A binder for this site has to cover two kinds of surface: strands where nonpolar side chains lie among charged ones, and a loop that runs into a glutamate-rich helix. The target was 50S ribosomal protein L17 from Candidatus Berkelbacteria, possibly a single domain of it. All structures and binding outcomes here were computed, not measured.

Target sequence: MYRVVRALSDFQQTELRSQLTSLVLYEAVTTTSAKARNLVPFSNRFFNTIRNKDLGAKKVAHSTLLDKKAIAKVFEEILPRYKDSETTFVRSLKVANRKGDNAPQTMVALIAPLKVESPKAVEAKEAAKPKAAKPSKKTS

The starting binder was a 65-residue minibinder that met the target with two helices: GEEYEELEAKWYPIAERIGKRELEKAKAKGKSEEEQEGAYMRAIVVFMVAYEKEIEEILRERHHH

The predicted pose of the binder on its target:
Amino acid sequence: MYRVVRALSDFQQTELRSQLTSLVLYEAVTTTSAKARNLVPFSNRFFNTIRNKDLGAKKVAHSTLLDKKAIAKVFEEILPRYKDSETTFVRSLKVANRKGDNAPQTMVALIAPLKVESPKAVEAKEAAKPKAAKPSKKTS
Amino acid sequence: GEEYEELEAKWYPIAERIGKRELEKAKAKGKSEEEQEGAYMRAIVVFMVAYEKEIEEILRERHHH
Repeated sequence: MYRVVRALSDFQQTELRSQLTSLVLYEAVTTTSAKARNLVPFSNRFFNTIRNKDLGAKKVAHSTLLDKKAIAKVFEEILPRYKDSETTFVRSLKVANRKGDNAPQTMVALIAPLKVESPKAVEAKEAAKPKAAKPSKKTS
Repeated sequence: GEEYEELEAKWYPIAERIGKRELEKAKAKGKSEEEQEGAYMRAIVVFMVAYEKEIEEILRERHHH
């Protein structure tokens, strides 16, 4: 298992809580790729811990999030977006490094339902068309 | 390694167009600039990450006999 339980410094915990608070408020953040490696599992554990909305969940949210608006939003808006079968709340996407920048960046976002074209809808349209478009780019 | 570069070249422009659409929707609803930027980034992540996983599944199925 890549991730193991370990003690985080007070600074690291405060940083994670601040980033999670922003993630709840704005539903996406950009951070360094190293910080995203910690933020994604932290956020997913948090959302799964509080999903039952009981008194314990409220206590966890209050002790974790740094903003009252984030606490309200997570229970009232974010958690209802996810079905009980969904255990992944957050995903990340590495952004290409900028020229002269050695700190790789990663976007971290809530993935609850967003109405965008699905791969199946895109694939259905591609299947209805000739398969001439750019097959060779993949091979070399 | 090369997976992110291929996703960026092929799919990221499409994801950006969807992100701009979601940003404009948030703007029309009177959301703050921070919320607009979040909607933009979220749409990109959802498209790129969900499509990466589902595209891998589609490609695996197309390798059928």

Each design was compared with the template, meaning the best binder up to that point. Substituted positions always belong to the binder.

## Design 1: positions 10 and 47

In K10->E + F47->A, the old K10 on helix 1 had no lasting target contact, and F47 on helix 2 only grazed target E117. According to the prediction, the pair made the binder better at holding the target, and this design became the template.

E10 also stayed clear of the target, while A47 brushed target V116. Elsewhere, binder I14, R17 and I18 gained packing against target E123, E126 and V122, respectively. Removing the bulky ring may have let helix 1 settle against the target helix, though neither substitution was tested alone.

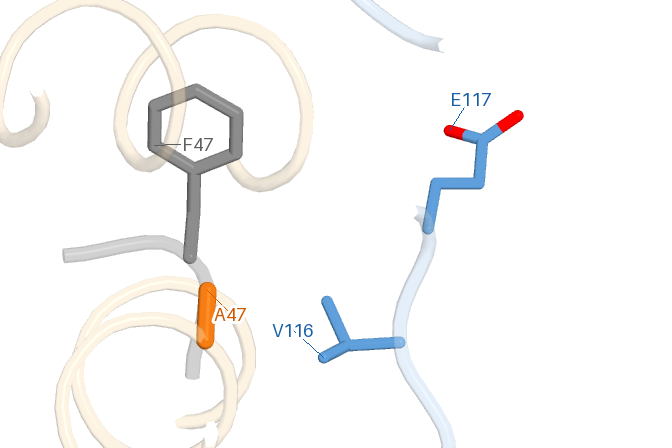
F47->A beside target V116 and E117, with the old side chain gray, the new one orange and target residues blue. These views use one predicted model apiece and draw its polar contacts as dashes; the description keeps to bonds found in a majority of the models.

## Design 2: positions 35 and 52

E35->N + E52->T replaced two helix 2 glutamates: E35 lay against target Y26, and E52 formed a salt bridge with target R91. Bearing these substitutions, the binder was predicted to bind less strongly.

N35 still met Y26, but T52 no longer held onto the target. The missing salt bridge was the likeliest cost, since threonine is short and uncharged.

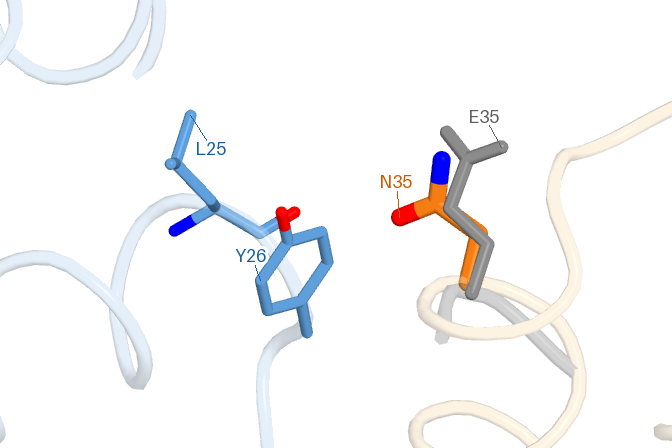
E35->N with target L25 and Y26.

## Design 3: positions 49 and 50

V49->D + A50->P changed helix 2 where V49 rested on target R91 and A50 on target V116. Within the binder, the change sharply decreased the computed affinity.

D49 formed a salt bridge with R91, but binder E52 lost its own. P50 left V116, and binder Y51 lost its hydrogen bond to the backbone of target E117. Proline cannot donate a helical hydrogen bond and probably distorted this stretch.

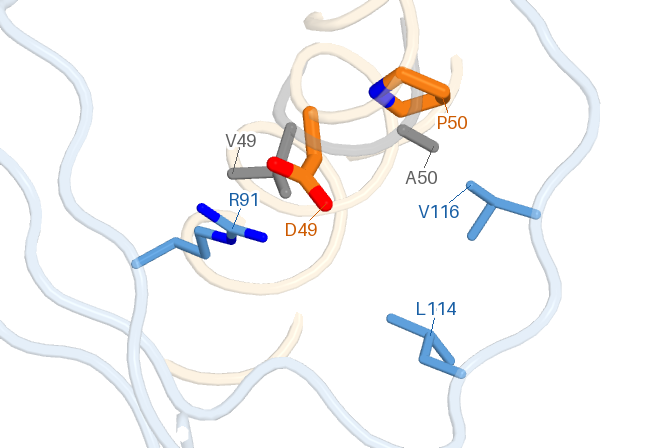
V49->D + A50->P with target R91, L114 and V116.

## Design 4: positions 21 and 52

R21->N + E52->V altered both helices. R21 had paired with target E117, close to the like charge of target K125, and E52 with target R91. In the model, this variant seemed to bind far less strongly than the template.

Neither new residue kept a stable contact. Losing a salt bridge from each helix plausibly outweighed any relief of repulsion from K125.

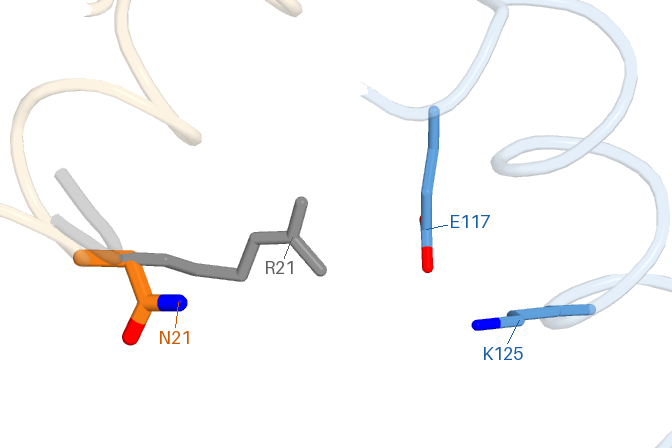
R21->N with target E117 and K125.

## Design 5: positions 51 and 52

In Y51->K + E52->D, the old tyrosine had hydrogen-bonded to the backbone of target E117 and lain against target S118 and P119, while E52 paired with target R91. The predicted change in binding was a large decrease.

K51 retained only the P119 contact, and D52 scarcely reached R91. Aspartate keeps the charge but is one methylene shorter, so reach apparently mattered. The lost ring and hydrogen bond probably added to the cost.

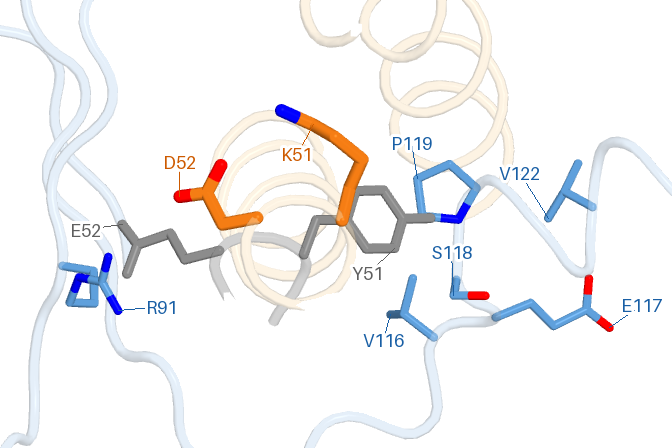
Y51->K + E52->D with target R91, E117, S118 and P119.

## Design 6: positions 14 and 17

I14->E + R17->L changed helix 1, where I14 nestled against target P119, V122 and E123, and R17 leaned on target E126. The prediction was that the pair made the binder much worse at holding the target.

Both positions lost contact, the binder shifted on the target, and binder I18 came away from target V122. A carboxylate was probably ill suited to a partly nonpolar patch bordered by glutamate.

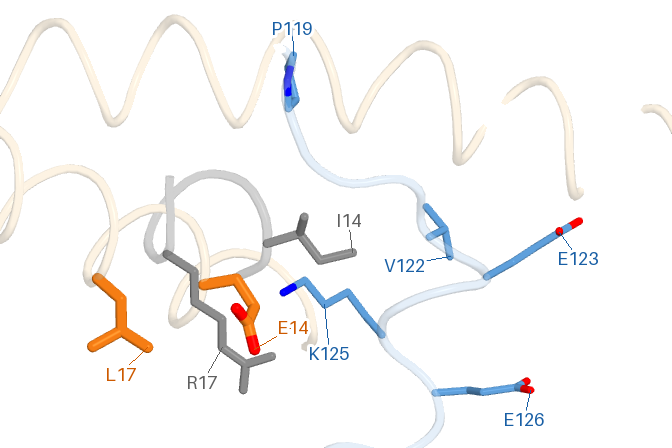
I14->E + R17->L with target P119, V122, E123 and E126.

## Design 7: positions 42 and 48

R42->P + M48->L fell in helix 2. R42 had formed a salt bridge with target E27, packed against target A109 and hydrogen-bonded to the backbone of target L110 and A112, despite the nearby positive charge of target R81. M48 covered target L93. With these substitutions, the binder was expected to bind far less strongly.

The model could not place it reliably, so no new contacts could be assigned. Proline was the likelier cause, as it removes arginine's polar network and disrupts helices.

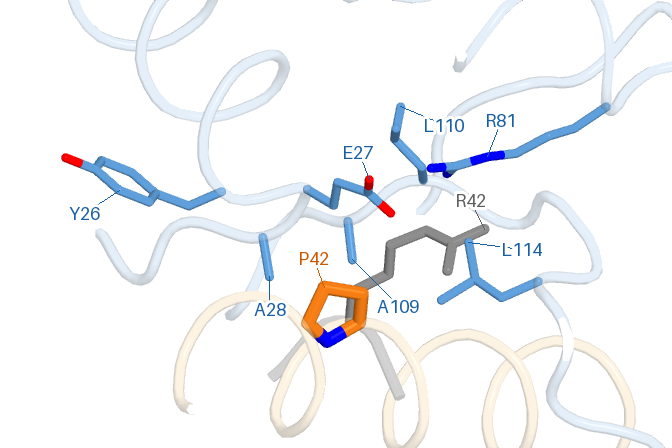
R42->P with target E27, R81, A109 and L110.

## Design 8: positions 41 and 56

In M41->A + E56->K, both on helix 2, the methionine had spanned target A28, V29 and M107, while E56 had no regular partner. The change left the computed affinity about the same, and the template was kept.

A41 touched only M107, and K56 remained free. Methionine's wider coverage therefore appeared dispensable, unless the charge reversal offset its loss.

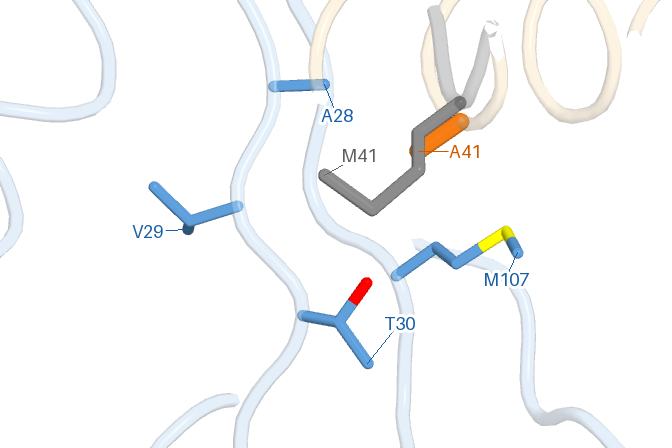
M41->A with target A28, V29, T30 and M107.

## Design 9: positions 34 and 45

E34->V + V45->I changed E34, which lay on target Y26, and V45, which sat among target R91, L93, M107 and A109. This variant appeared, by prediction, to bind much less strongly than the template.

V34 kept Y26, and I45 kept all of valine's neighbors while adding target V108. The contacts did not explain the drop. Isoleucine may have crowded a snug site, or valine, a poor helix former, may have unsettled position 34.

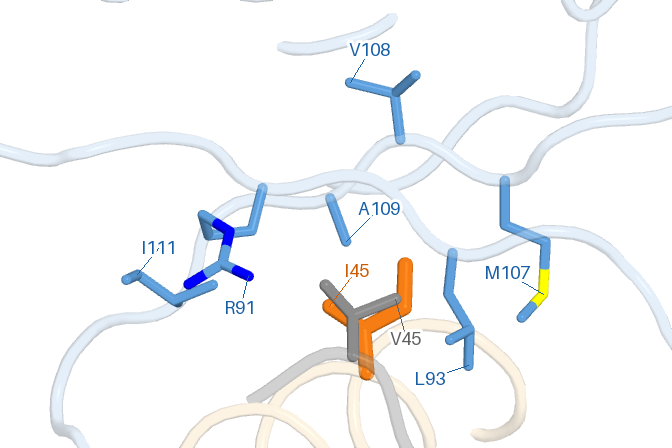
V45->I with target R91, L93, M107, V108 and A109.

## Design 10: positions 41 and 46

M41->L + V46->Q replaced the methionine over target A28, V29 and M107 and the valine against target I111 and L114. The modelled effect on binding was a decrease.

L41 kept A28 and M107. Q46 hydrogen-bonded to the backbone of target A112 and touched target V116, but left I111 and L114. Because even alanine had been tolerated at 41, the lost nonpolar packing at 46 was the more probable cause.

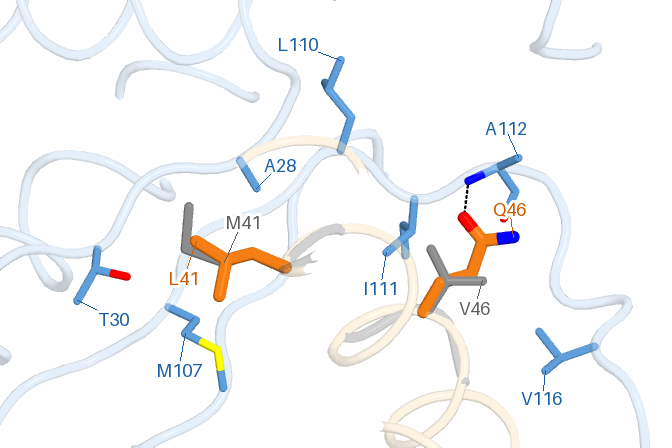
M41->L + V46->Q with target A28, M107, I111, A112 and V116.

## Design 11: positions 17 and 54

In R17->Q + E54->I, the arginine had rested on target E126, and the glutamate had only skimmed target S118 and P119. According to the prediction, the pair made the binder neither better nor worse at holding the target, so the template stayed.

Q17 still met E126, and I54 just brushed P119. A long polar side chain seemed sufficient at 17, even without a charge.

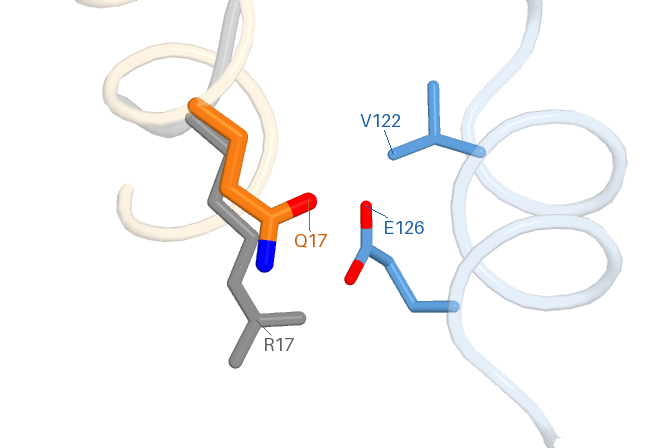
R17->Q with target V122 and E126.

## Design 12: positions 12 and 52

Y12->Q + E52->K replaced a helix 1 tyrosine lying on target L93 and the glutamate paired with target R91. Carrying both, the binder was predicted to bind less strongly.

Q12 lost contact, and K52 only grazed L93. Binder R21 also lost its salt bridge to target E117. Lysine cannot pair with R91, and uncovering L93 may have contributed too.

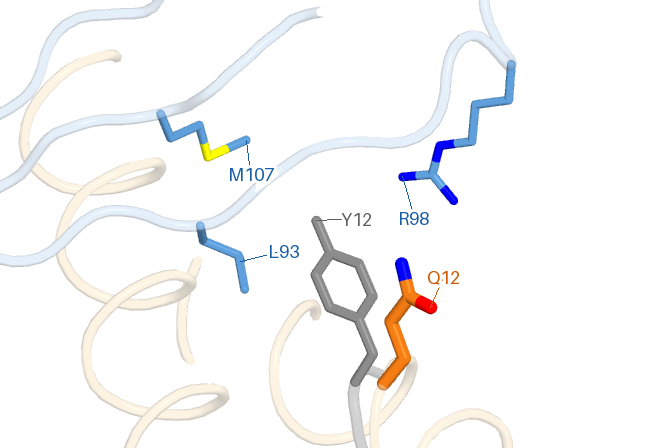
Y12->Q with target L93, R98 and M107.

## Design 13: positions 11 and 49

In W11->F + V49->E, the tryptophan on helix 1 had lain against target P119 and the valine against target R91. The change lowered the binder's expected affinity.

F11 kept P119. E49 added a salt bridge to R91, but binder V46 lost target I111. As with D49, the new charge pair brought no net gain, suggesting that a compact nonpolar residue suited 49 better.

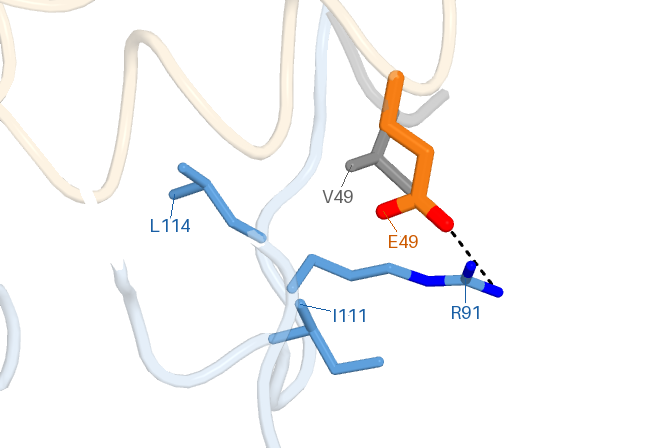
V49->E with target R91, I111 and L114.

## Design 14: positions 34 and 52

E34->L + E52->D changed the glutamates that met target Y26 and R91, respectively. In the model, the variant seemed to bind less strongly than the template.

L34 stayed on Y26, while D52 again made only marginal contact with R91. The shortened acid was the likelier cause, although a cost from losing E34 could not be excluded.

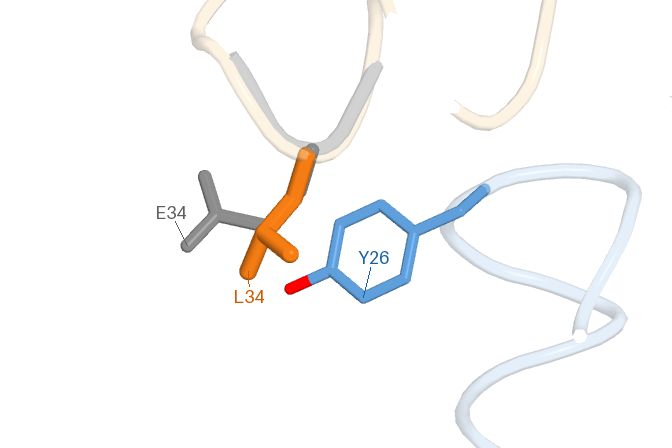
E34->L with target Y26.

## Design 15: positions 17 and 51

R17->Y + Y51->R replaced the arginine on target E126 and the tyrosine that engaged target E117, S118 and P119. The predicted change in binding was a decrease.

Y17 moved from E126 to target V122. R51 preserved the backbone hydrogen bond to E117 and the P119 contact, but lost S118. A flexible chain may have fitted this spot less well than a flat ring, as with K51, though Y17 could share the cost.

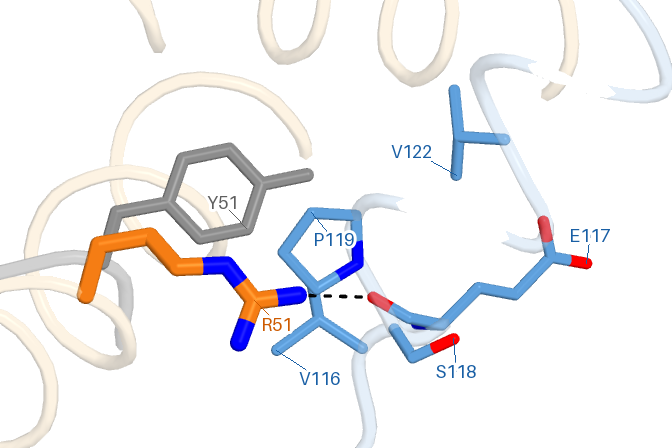
Y51->R with target E117, S118 and P119.

## Design 16: positions 14 and 21

In I14->E + R21->E, the isoleucine had packed against target P119, V122 and E123, and the arginine had paired with target E117. The prediction was that these substitutions made the binder worse at holding the target.

Neither glutamate found a partner, and binder R17, I18 and Y51 lost contacts as well. Added negative charge was probably repelled by this acidic stretch of the target.

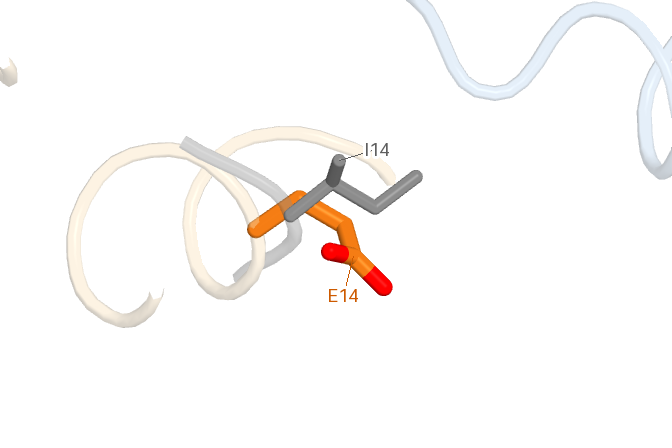
I14->E, with the old binder laid onto the new pose and no target residue close enough to draw.

## Design 17: positions 18 and 50

I18->L + A50->M changed the residues resting on target V122 and V116, respectively. So substituted, the binder was computed to bind less strongly.

L18 left V122 and only skimmed V116, M50 remained on V116, and binder R17 lost target E126. Leucine's different branching or methionine's bulk may have eased helix 1 away from the target.

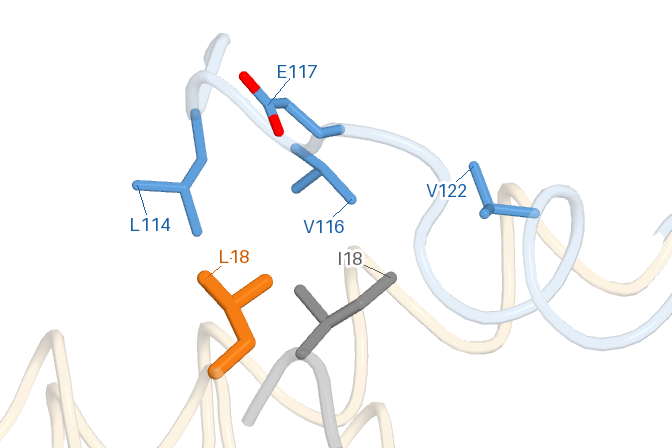
I18->L with target L114, V116, E117 and V122.

## Design 18: positions 2 and 11

In E2->P + W11->H, the glutamate at the start of helix 1 had no persistent target contact, while the tryptophan lay on target P119. The change increased the predicted affinity, and this design became the template.

P2 stayed away from the target and H11 kept P119, so the contacts offered no explanation. Proline is well tolerated at the start of a helix and may have steadied it, but the gain could equally have come from histidine.

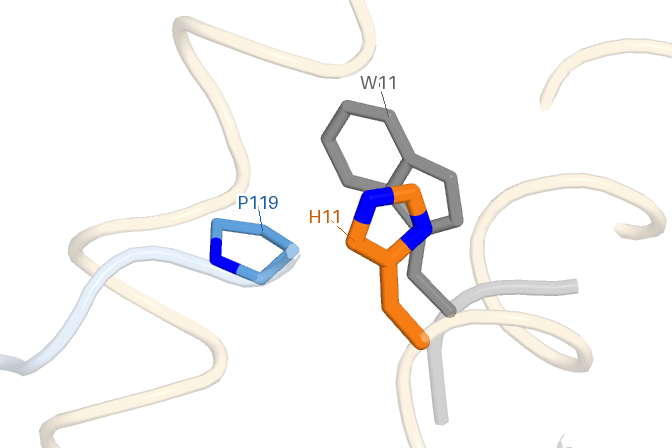
W11->H with target P119.

## The resulting binder

Design 18 was the best overall, carrying E2->P + K10->E + W11->H + F47->A. Its predicted binding was far better than that of the starting binder, and its interface was modelled with confidence.

Final sequence: GPEYEELEAEHYPIAERIGKRELEKAKAKGKSEEEQEGAYMRAIVVAMVAYEKEIEEILRERHHH

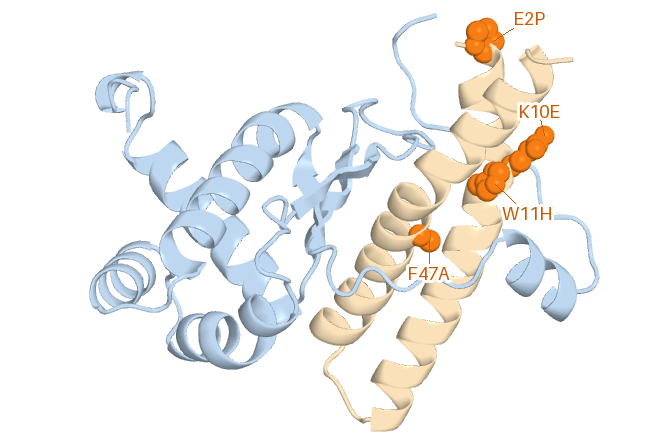
The whole final complex, with the target pale blue, the binder pale orange and side chains that differ from the start as orange spheres.

## What the target wants

Substitutions were always tested in pairs, so these preferences are inferences. Along the target's strands and adjoining loop, the predictions favored compact nonpolar residues on helix 2: V45 among L93, M107 and A109, V46 against I111 and L114, and V49 on R91. They also favored keeping binder R42 for its salt bridge and backbone hydrogen bonds, and a full-length glutamate at 52 to reach target R91. Every design that replaced E52 fared worse.

Toward the target's acidic helix, they favored isoleucines at binder positions 14 and 18, arginine at 21 for target E117, alanine at 50 and tyrosine at 51. Position 17 accepted arginine or glutamine, while the improved designs had alanine at 47 and, in the best, histidine at 11. Positions 41, 54 and 56 appeared tolerant.

The predictions argued against proline within helix 2, acids at 14, 21 or 49, and trading nonpolar packing for a new polar contact. Extra bulk at 45 and nonpolar replacements for E34 were also suspect.